# Side-chain substitutions in a minibinder for a DUF952 protein

The target is a DUF952 domain-containing protein from Frankiaceae.

Target sequence: MICHLVGRSEWAAGADGYRPASLASEGFIHFSAPEQAVATANRYYAGRADLLLVVVNPERLSAELRWEPPAPVTPAGQAPAGGTPAPGELFPHLYGTIDTAAVTIVVPFPPDPDGVFRVLPSLW

Starting minibinder, the first template: GPGLTEEEKRAFRREVMRQMPEDYEAYLEIMGLPDTPENFRKFKRAYVEAMAPFERMFDRLRRAQ

In silico complex, binder last:
Amino acid sequence: MICHLVGRSEWAAGADGYRPASLASEGFIHFSAPEQAVATANRYYAGRADLLLVVVNPERLSAELRWEPPAPVTPAGQAPAGGTPAPGELFPHLYGTIDTAAVTIVVPFPPDPDGVFRVLPSLW
Amino acid sequence: GPGLTEEEKRAFRREVMRQMPEDYEAYLEIMGLPDTPENFRKFKRAYVEAMAPFERMFDRLRRAQ
């Protein structure tokens, strides 16, 4: 399985089909393996209390799924929270929309009270 | 360092099952789905299956310390 992190309002706004901004701007939707989800949340969504974890069965996806390096990100004067990806670490990128039949569950993915996401979040 | 003990693995699984009813209610609200025995059964199966990768990740992080 693979996971997608998204704000609750962004997910709800896709009533006729979910299309995150990355699909237009980068050509693909960002995913994580389960083992990457916590680090990704801390890296890009630190302190967000409104995240959802969208769990997807990749065998039910019709669009191309590629495992690729993360895009180079060098924020001016600021390192991402949650560190940088390991050298050679690959992430699932979906080159199209998410088939409804591929979504297995969607659940809240909140940080701990200190704003940090951990392996045993409130979801566990 | 050592990974999770068997006692810690059991505690992790208990906490997952304790949280599941709240996550199921949120899931129904988020997806606009009715609470039916079929939807609960499908959710529970998928939720438990999603737990195994997170348990393995936690075990790995402990071993790396």

All structures and binding effects described here come from computation, and none has been measured.

## Asp23Tyr/Met51Val

With Asp23Tyr/Met51Val, the binder is expected to bind far less tightly. Asp23, in its first helix, rests against target Val107, while Met51, in its second, has no consistent partner. The candidate cannot be placed reliably on the target. A bulky tyrosine may not fit beside Val107, but the two substitutions cannot be judged separately.

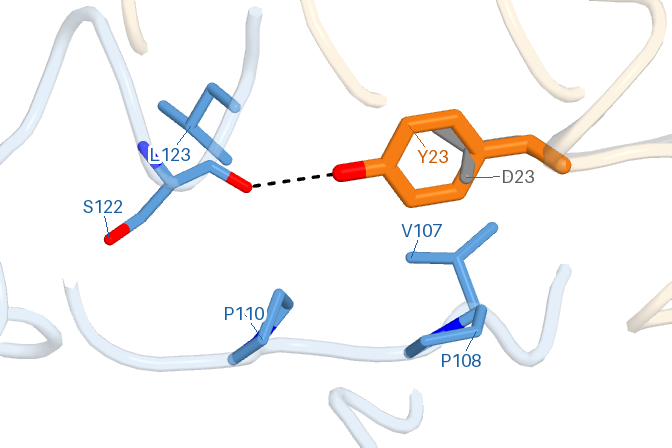
Asp23Tyr, with the old side chain in gray, the new one in orange, and target residues including Val107 and Pro108 in blue. Only one of the repeated predictions is pictured each time, with dashes for its possible hydrogen bonds; the text counts only contacts that most of the models share.

## Phe12Ile

Relative to the template, Phe12Ile is predicted to strongly disfavor complex formation. Phe12, in the binder's first helix, lies against target Leu120, and with isoleucine no convincing binding arrangement emerges. Both side chains are hydrophobic, so the ring's reach or flat shape probably matters.

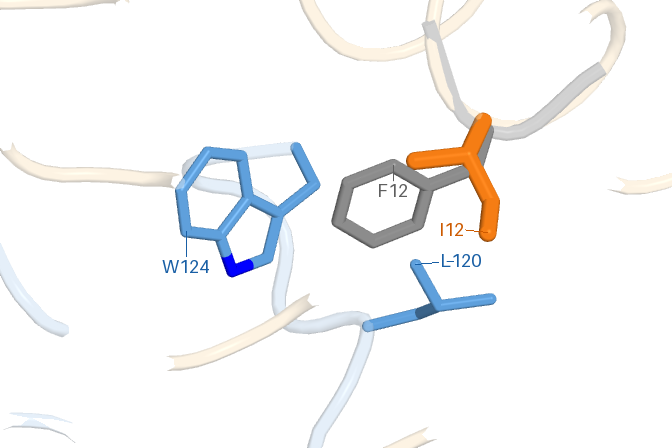
Phe12Ile overlaid on the template's pose, with target Leu120 and Trp124.

## Ala26Leu

Computed affinity after Ala26Leu stands far below the template's. Ala26, in the first helix, meets target Pro108 with just a methyl group. The leucine version finds no dependable fit, which suggests too little room for a larger side chain.

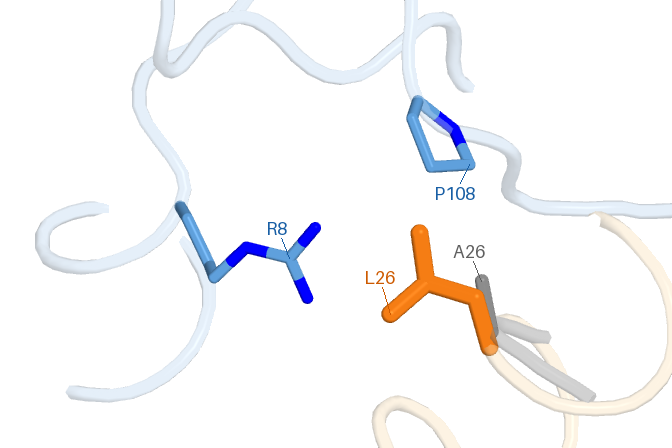
Ala26Leu overlaid on the template's pose, with target Arg8 and Pro108.

## Phe12Ile/Arg60His

With Phe12Ile/Arg60His, much weaker binding is expected. Binder position 12 trades target Leu120 for Trp124, and position 60, in the second helix, loses its glancing contact with target Glu35. Phe12Ile fares poorly alone and could account for the decline, leaving the histidine's role unclear.

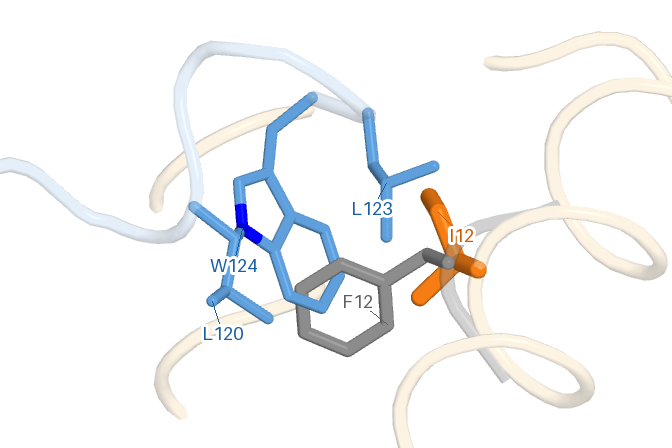
Phe12Ile with target Leu120, Leu123 and Trp124.

## Ala46His

Ala46His seems, in the prediction, to make complex formation much less favorable. Ala46, in the second helix, only grazes target Thr104 and Ile105, and with histidine the binder's placement becomes uncertain. A rigid ring may be hard to accommodate against this target strand.

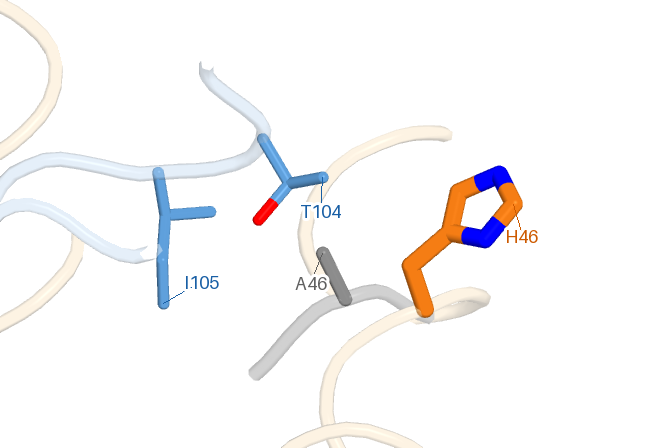
Ala46His superimposed on the template's pose, with target Thr104 and Ile105.

## Ala26Val/Tyr27Ala

Predicted affinity after Ala26Val/Tyr27Ala falls far below the template's. In the first helix, Ala26 touches target Pro108 and Tyr27 covers target Ile105 and Val106. The candidate has no well-defined bound position. Crowding from valine, loss of the aromatic surface, or both could be responsible.

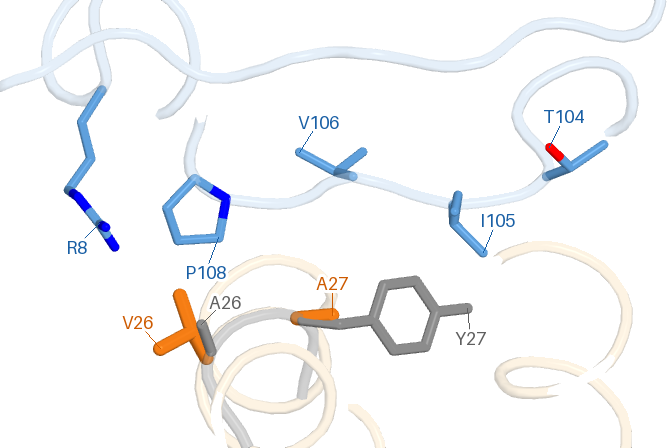
Ala26Val/Tyr27Ala superimposed on the template's pose, with target Ile105, Val106 and Pro108.

## Ile30Gln

With Ile30Gln, the binder is expected to hold the target far more loosely. Ile30, in the first helix, nestles among target Arg8, Leu52 and Val106, whereas glutamine yields no trustworthy complex. Its polar amide is probably a poor match for the hydrophobic leucine and valine.

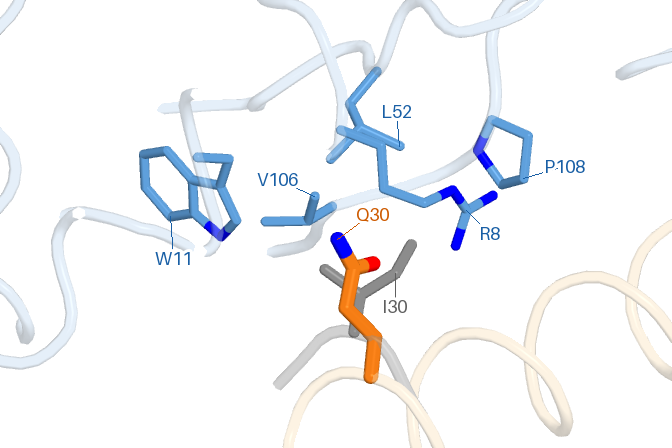
Ile30Gln overlaid on the template's pose, with target Arg8, Leu52 and Val106.

## Gln19Thr

Relative to the template, Gln19Thr is predicted to disfavor complex formation. Neither residue at this first-helix position keeps a steady hold on the target, so contacts do not explain the result. Threonine's lower preference for helices is one possible cause.

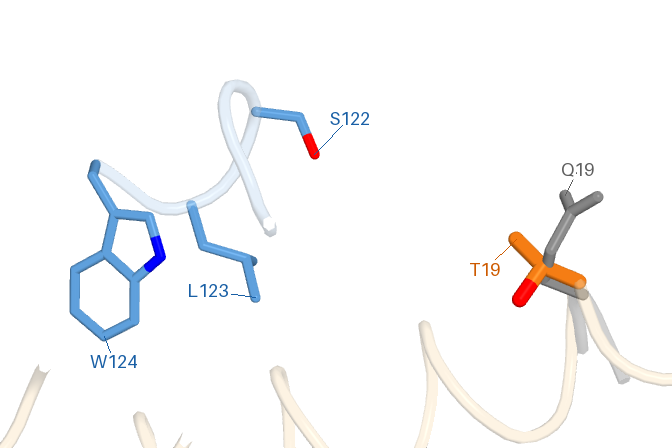
Gln19Thr with target Ser122, Leu123 and Trp124.

## Met57Glu

Modelled affinity after Met57Glu stands above the template's. Met57, in the second helix, touches target Glu35, Val38 and Val119, while glutamate keeps only Glu35. Less hydrophobic contact and a neighbor of like charge offer no obvious explanation for the gain. This candidate becomes the template.

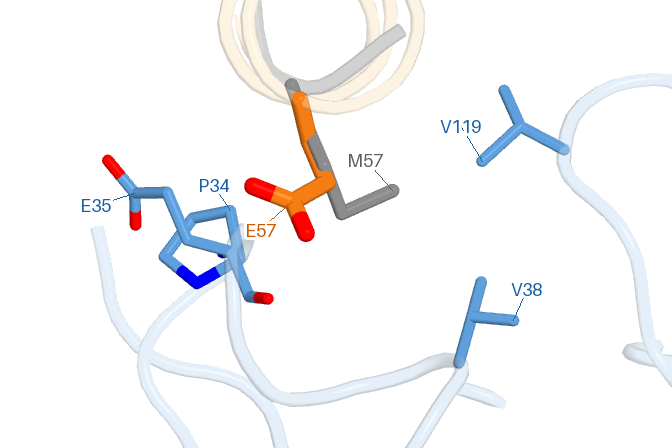
Met57Glu with target Glu35, Val38 and Val119.

## Ile30Glu/Ala46Leu

With Ile30Glu/Ala46Leu, binding is expected to be far weaker. The template's Ile30 sits on target Leu52 and Val106, and its Ala46 brushes target Thr104 and Ile105. The candidate cannot be positioned with confidence. Burying a charge at 30 is plausibly costly, and leucine may crowd position 46, but neither effect is isolated.

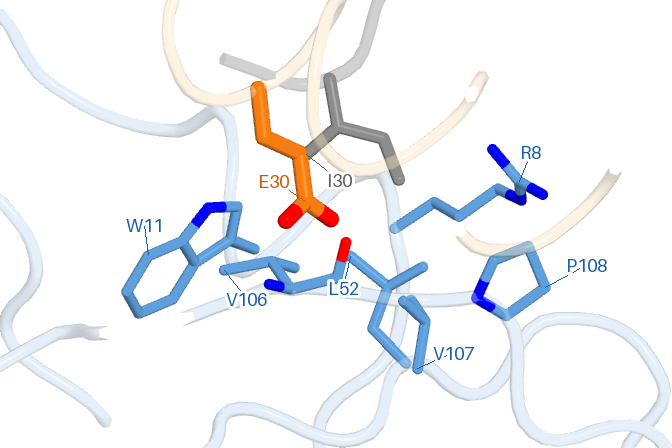
Ile30Glu overlaid on the template's pose, with target Arg8, Leu52 and Val106.

## Phe58Leu

Compared with the template, Phe58Leu is computed to favor complex formation. Leucine preserves this second-helix position's contacts with target Val119 and Trp124, and binder Phe12 now reaches Trp124 too. A smaller hydrophobic side chain may let these neighbors settle together more comfortably. Leu58 joins Glu57 in the template.

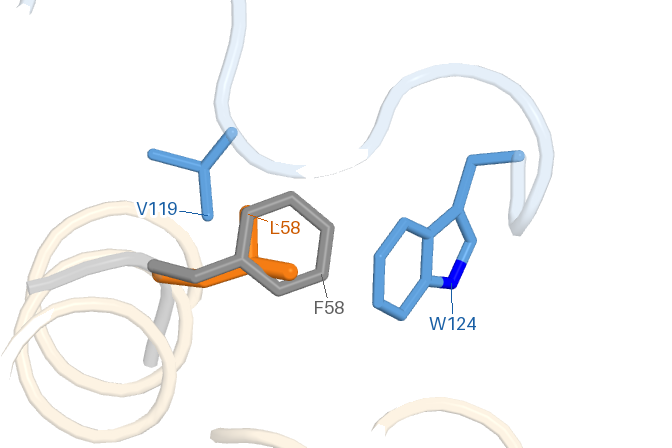
Phe58Leu with target Val119 and Trp124.

## Ala46Gly/Phe54Gly

Predicted affinity after Ala46Gly/Phe54Gly lies far below the template's. Binder Phe54, in the second helix, engages target Ala37, Leu53, Phe109 and Val119, while Ala46 skims target Thr104 and Ile105. The candidate has no reliable placement. Stripping the ring from that hydrophobic patch probably hurts, and either glycine could also loosen the helix.

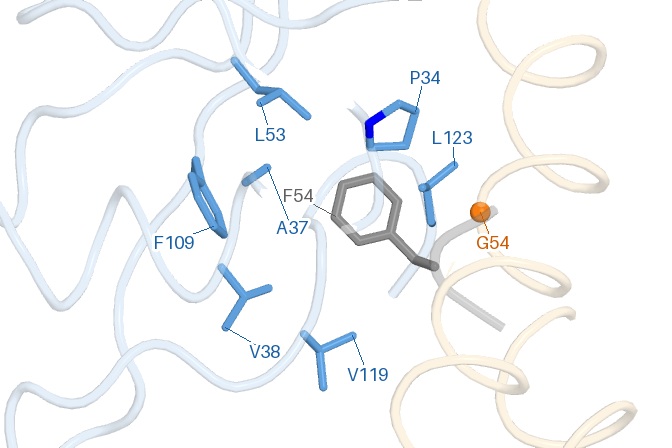
Phe54Gly with target Ala37, Leu53, Phe109 and Val119.

## Ala50Leu/Met51His

With Ala50Leu/Met51His, the binder is expected to bind more tightly. In the second helix, Leu50 keeps alanine's contacts with target Met1 and Val55 and extends to Leu53. His51 lightly touches target Leu120, where methionine had no steady partner.

Elsewhere, binder Gln19, Ala46 and Pro53 gain packing against target Leu120, Ile105 and Glu35, respectively, while binder Asp23 and Phe54 let go of target Val107 and Ala37. Better filling of the hydrophobic surface by leucine is a reasonable explanation, though the credit belongs to the pair. Both enter the template.

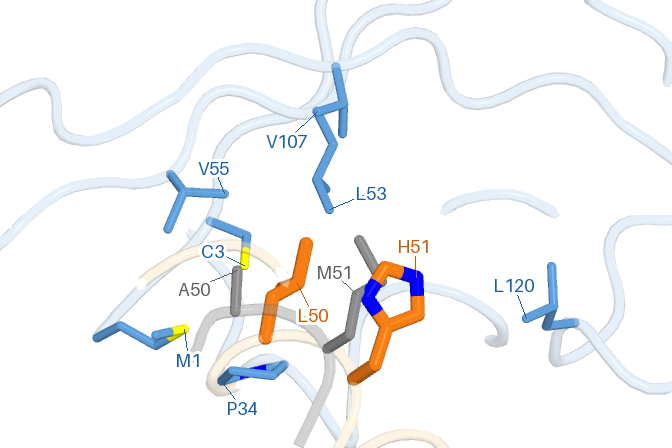
Ala50Leu/Met51His with target Met1, Leu53, Val55 and Leu120.

## Phe54Ile

Phe54Ile is predicted to leave complex formation essentially unaffected. Isoleucine retains target Pro34 and exchanges Phe109 for Val119. Other contacts shuffle: binder Phe12, for example, moves from target Pro121 to Leu123, and binder Leu50 picks up Pro34. Position 54 apparently tolerates a sizable hydrophobic side chain without a ring. The template keeps phenylalanine.

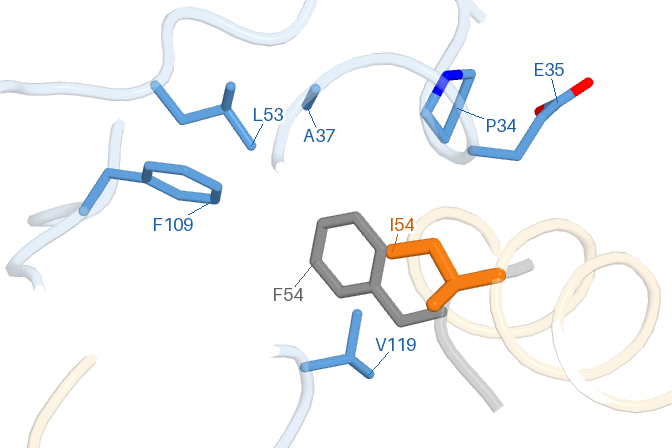
Phe54Ile with target Pro34, Phe109 and Val119.

## Ala46Asn

Computed affinity after Ala46Asn stands about level with the template's. Asparagine keeps target Ile105 and adds Thr104, and binder Asp23 regains target Val107. A modest polar side chain seems to fit here, although the bulkier histidine fared badly in an earlier template. Alanine stays.

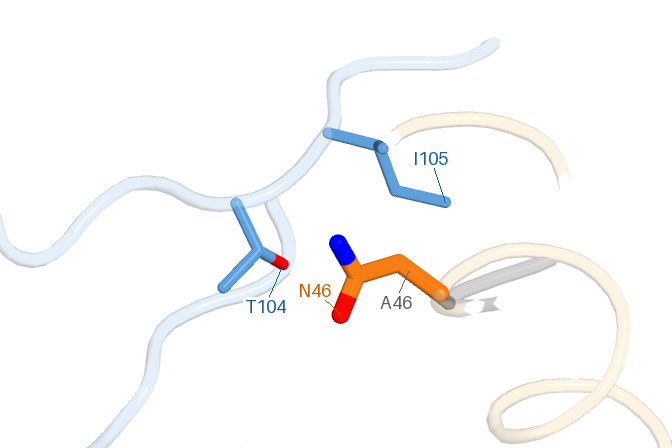
Ala46Asn with target Thr104 and Ile105.

## Tyr27His

With Tyr27His, the binder is expected to bind about as tightly. Histidine still lies on target Ile105 and replaces packing against Val106 with a hydrogen bond to that residue's backbone. Binder Met31 gains target Val103, and target Val107 swaps binder Tyr47 for Asp23. The hydrogen bond may offset the smaller ring's lost surface. The template retains tyrosine.

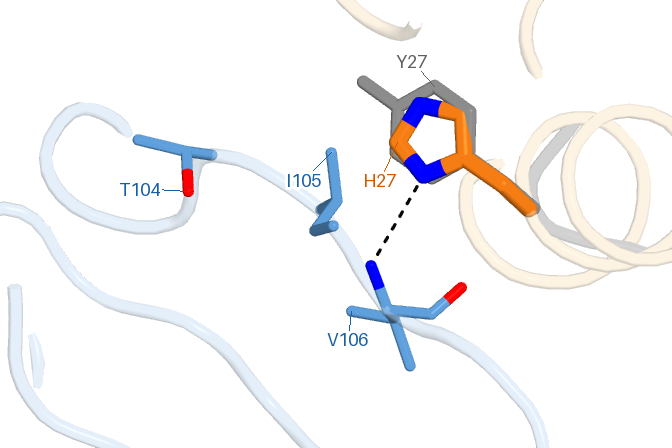
Tyr27His with target Thr104, Ile105 and Val106.

## Pro53Ser

Relative to the template, Pro53Ser seems to leave modelled complex formation about the same. Serine, in the second helix, maintains contact with target Pro34 but not Glu35. Binder Glu15 and Glu49 pick up target Leu123 and Met1, while binder Phe12 and Gln19 lose target Pro121 and Leu120. These shifts may cancel out, and proline stays.

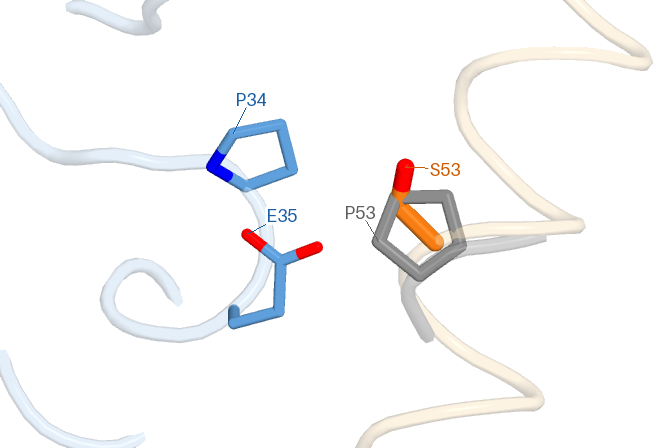
Pro53Ser with target Pro34 and Glu35.

## Ala50Leu/Met51His/Met57Glu/Phe58Leu

The best design overall carries these four substitutions and is predicted to bind far more tightly than the start, with a confidently modelled interface.

Final sequence: GPGLTEEEKRAFRREVMRQMPEDYEAYLEIMGLPDTPENFRKFKRAYVELHAPFERELDRLRRAQ

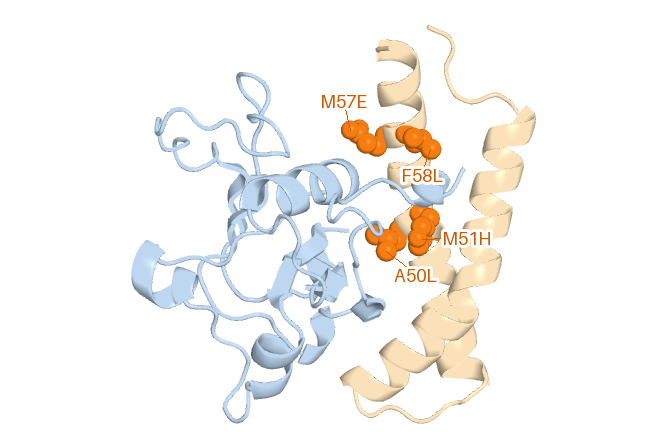
The final complex, with the target in pale blue, the binder in pale orange, and side chains that differ from the start as orange spheres.

## What this target wants from a binder

The predictions favor two helices presenting a mostly hydrophobic face. Binder Tyr27, Ile30, Met31, Phe43 and Tyr47 cover the target strand from Ile105 to Val107, with Ala26 against target Pro108. Here the preference is for a tiny side chain at 26, a ring such as tyrosine or histidine at 27, a hydrophobic residue at 30, and something compact, alanine or asparagine, at 46.

Across the rest of the site, the predictions favor phenylalanine at binder position 12, against target Val119 to Pro121, and phenylalanine or isoleucine at 54, beside target Pro34. Leucine suits 58, on target Val119. Paired with His51, it also suits 50, on target Met1, Leu53 and Val55. Near target Glu35, binder Arg56 forms a salt bridge, position 53 accepts proline or serine, and glutamate outranks methionine at 57 for reasons that remain unclear.

The predictions argue against isoleucine at 12, threonine at 19, extra bulk at 26, polar side chains at 30 and histidine at 46. Tyrosine at 23 and glycines in the second helix also look risky, though that evidence comes only from paired substitutions.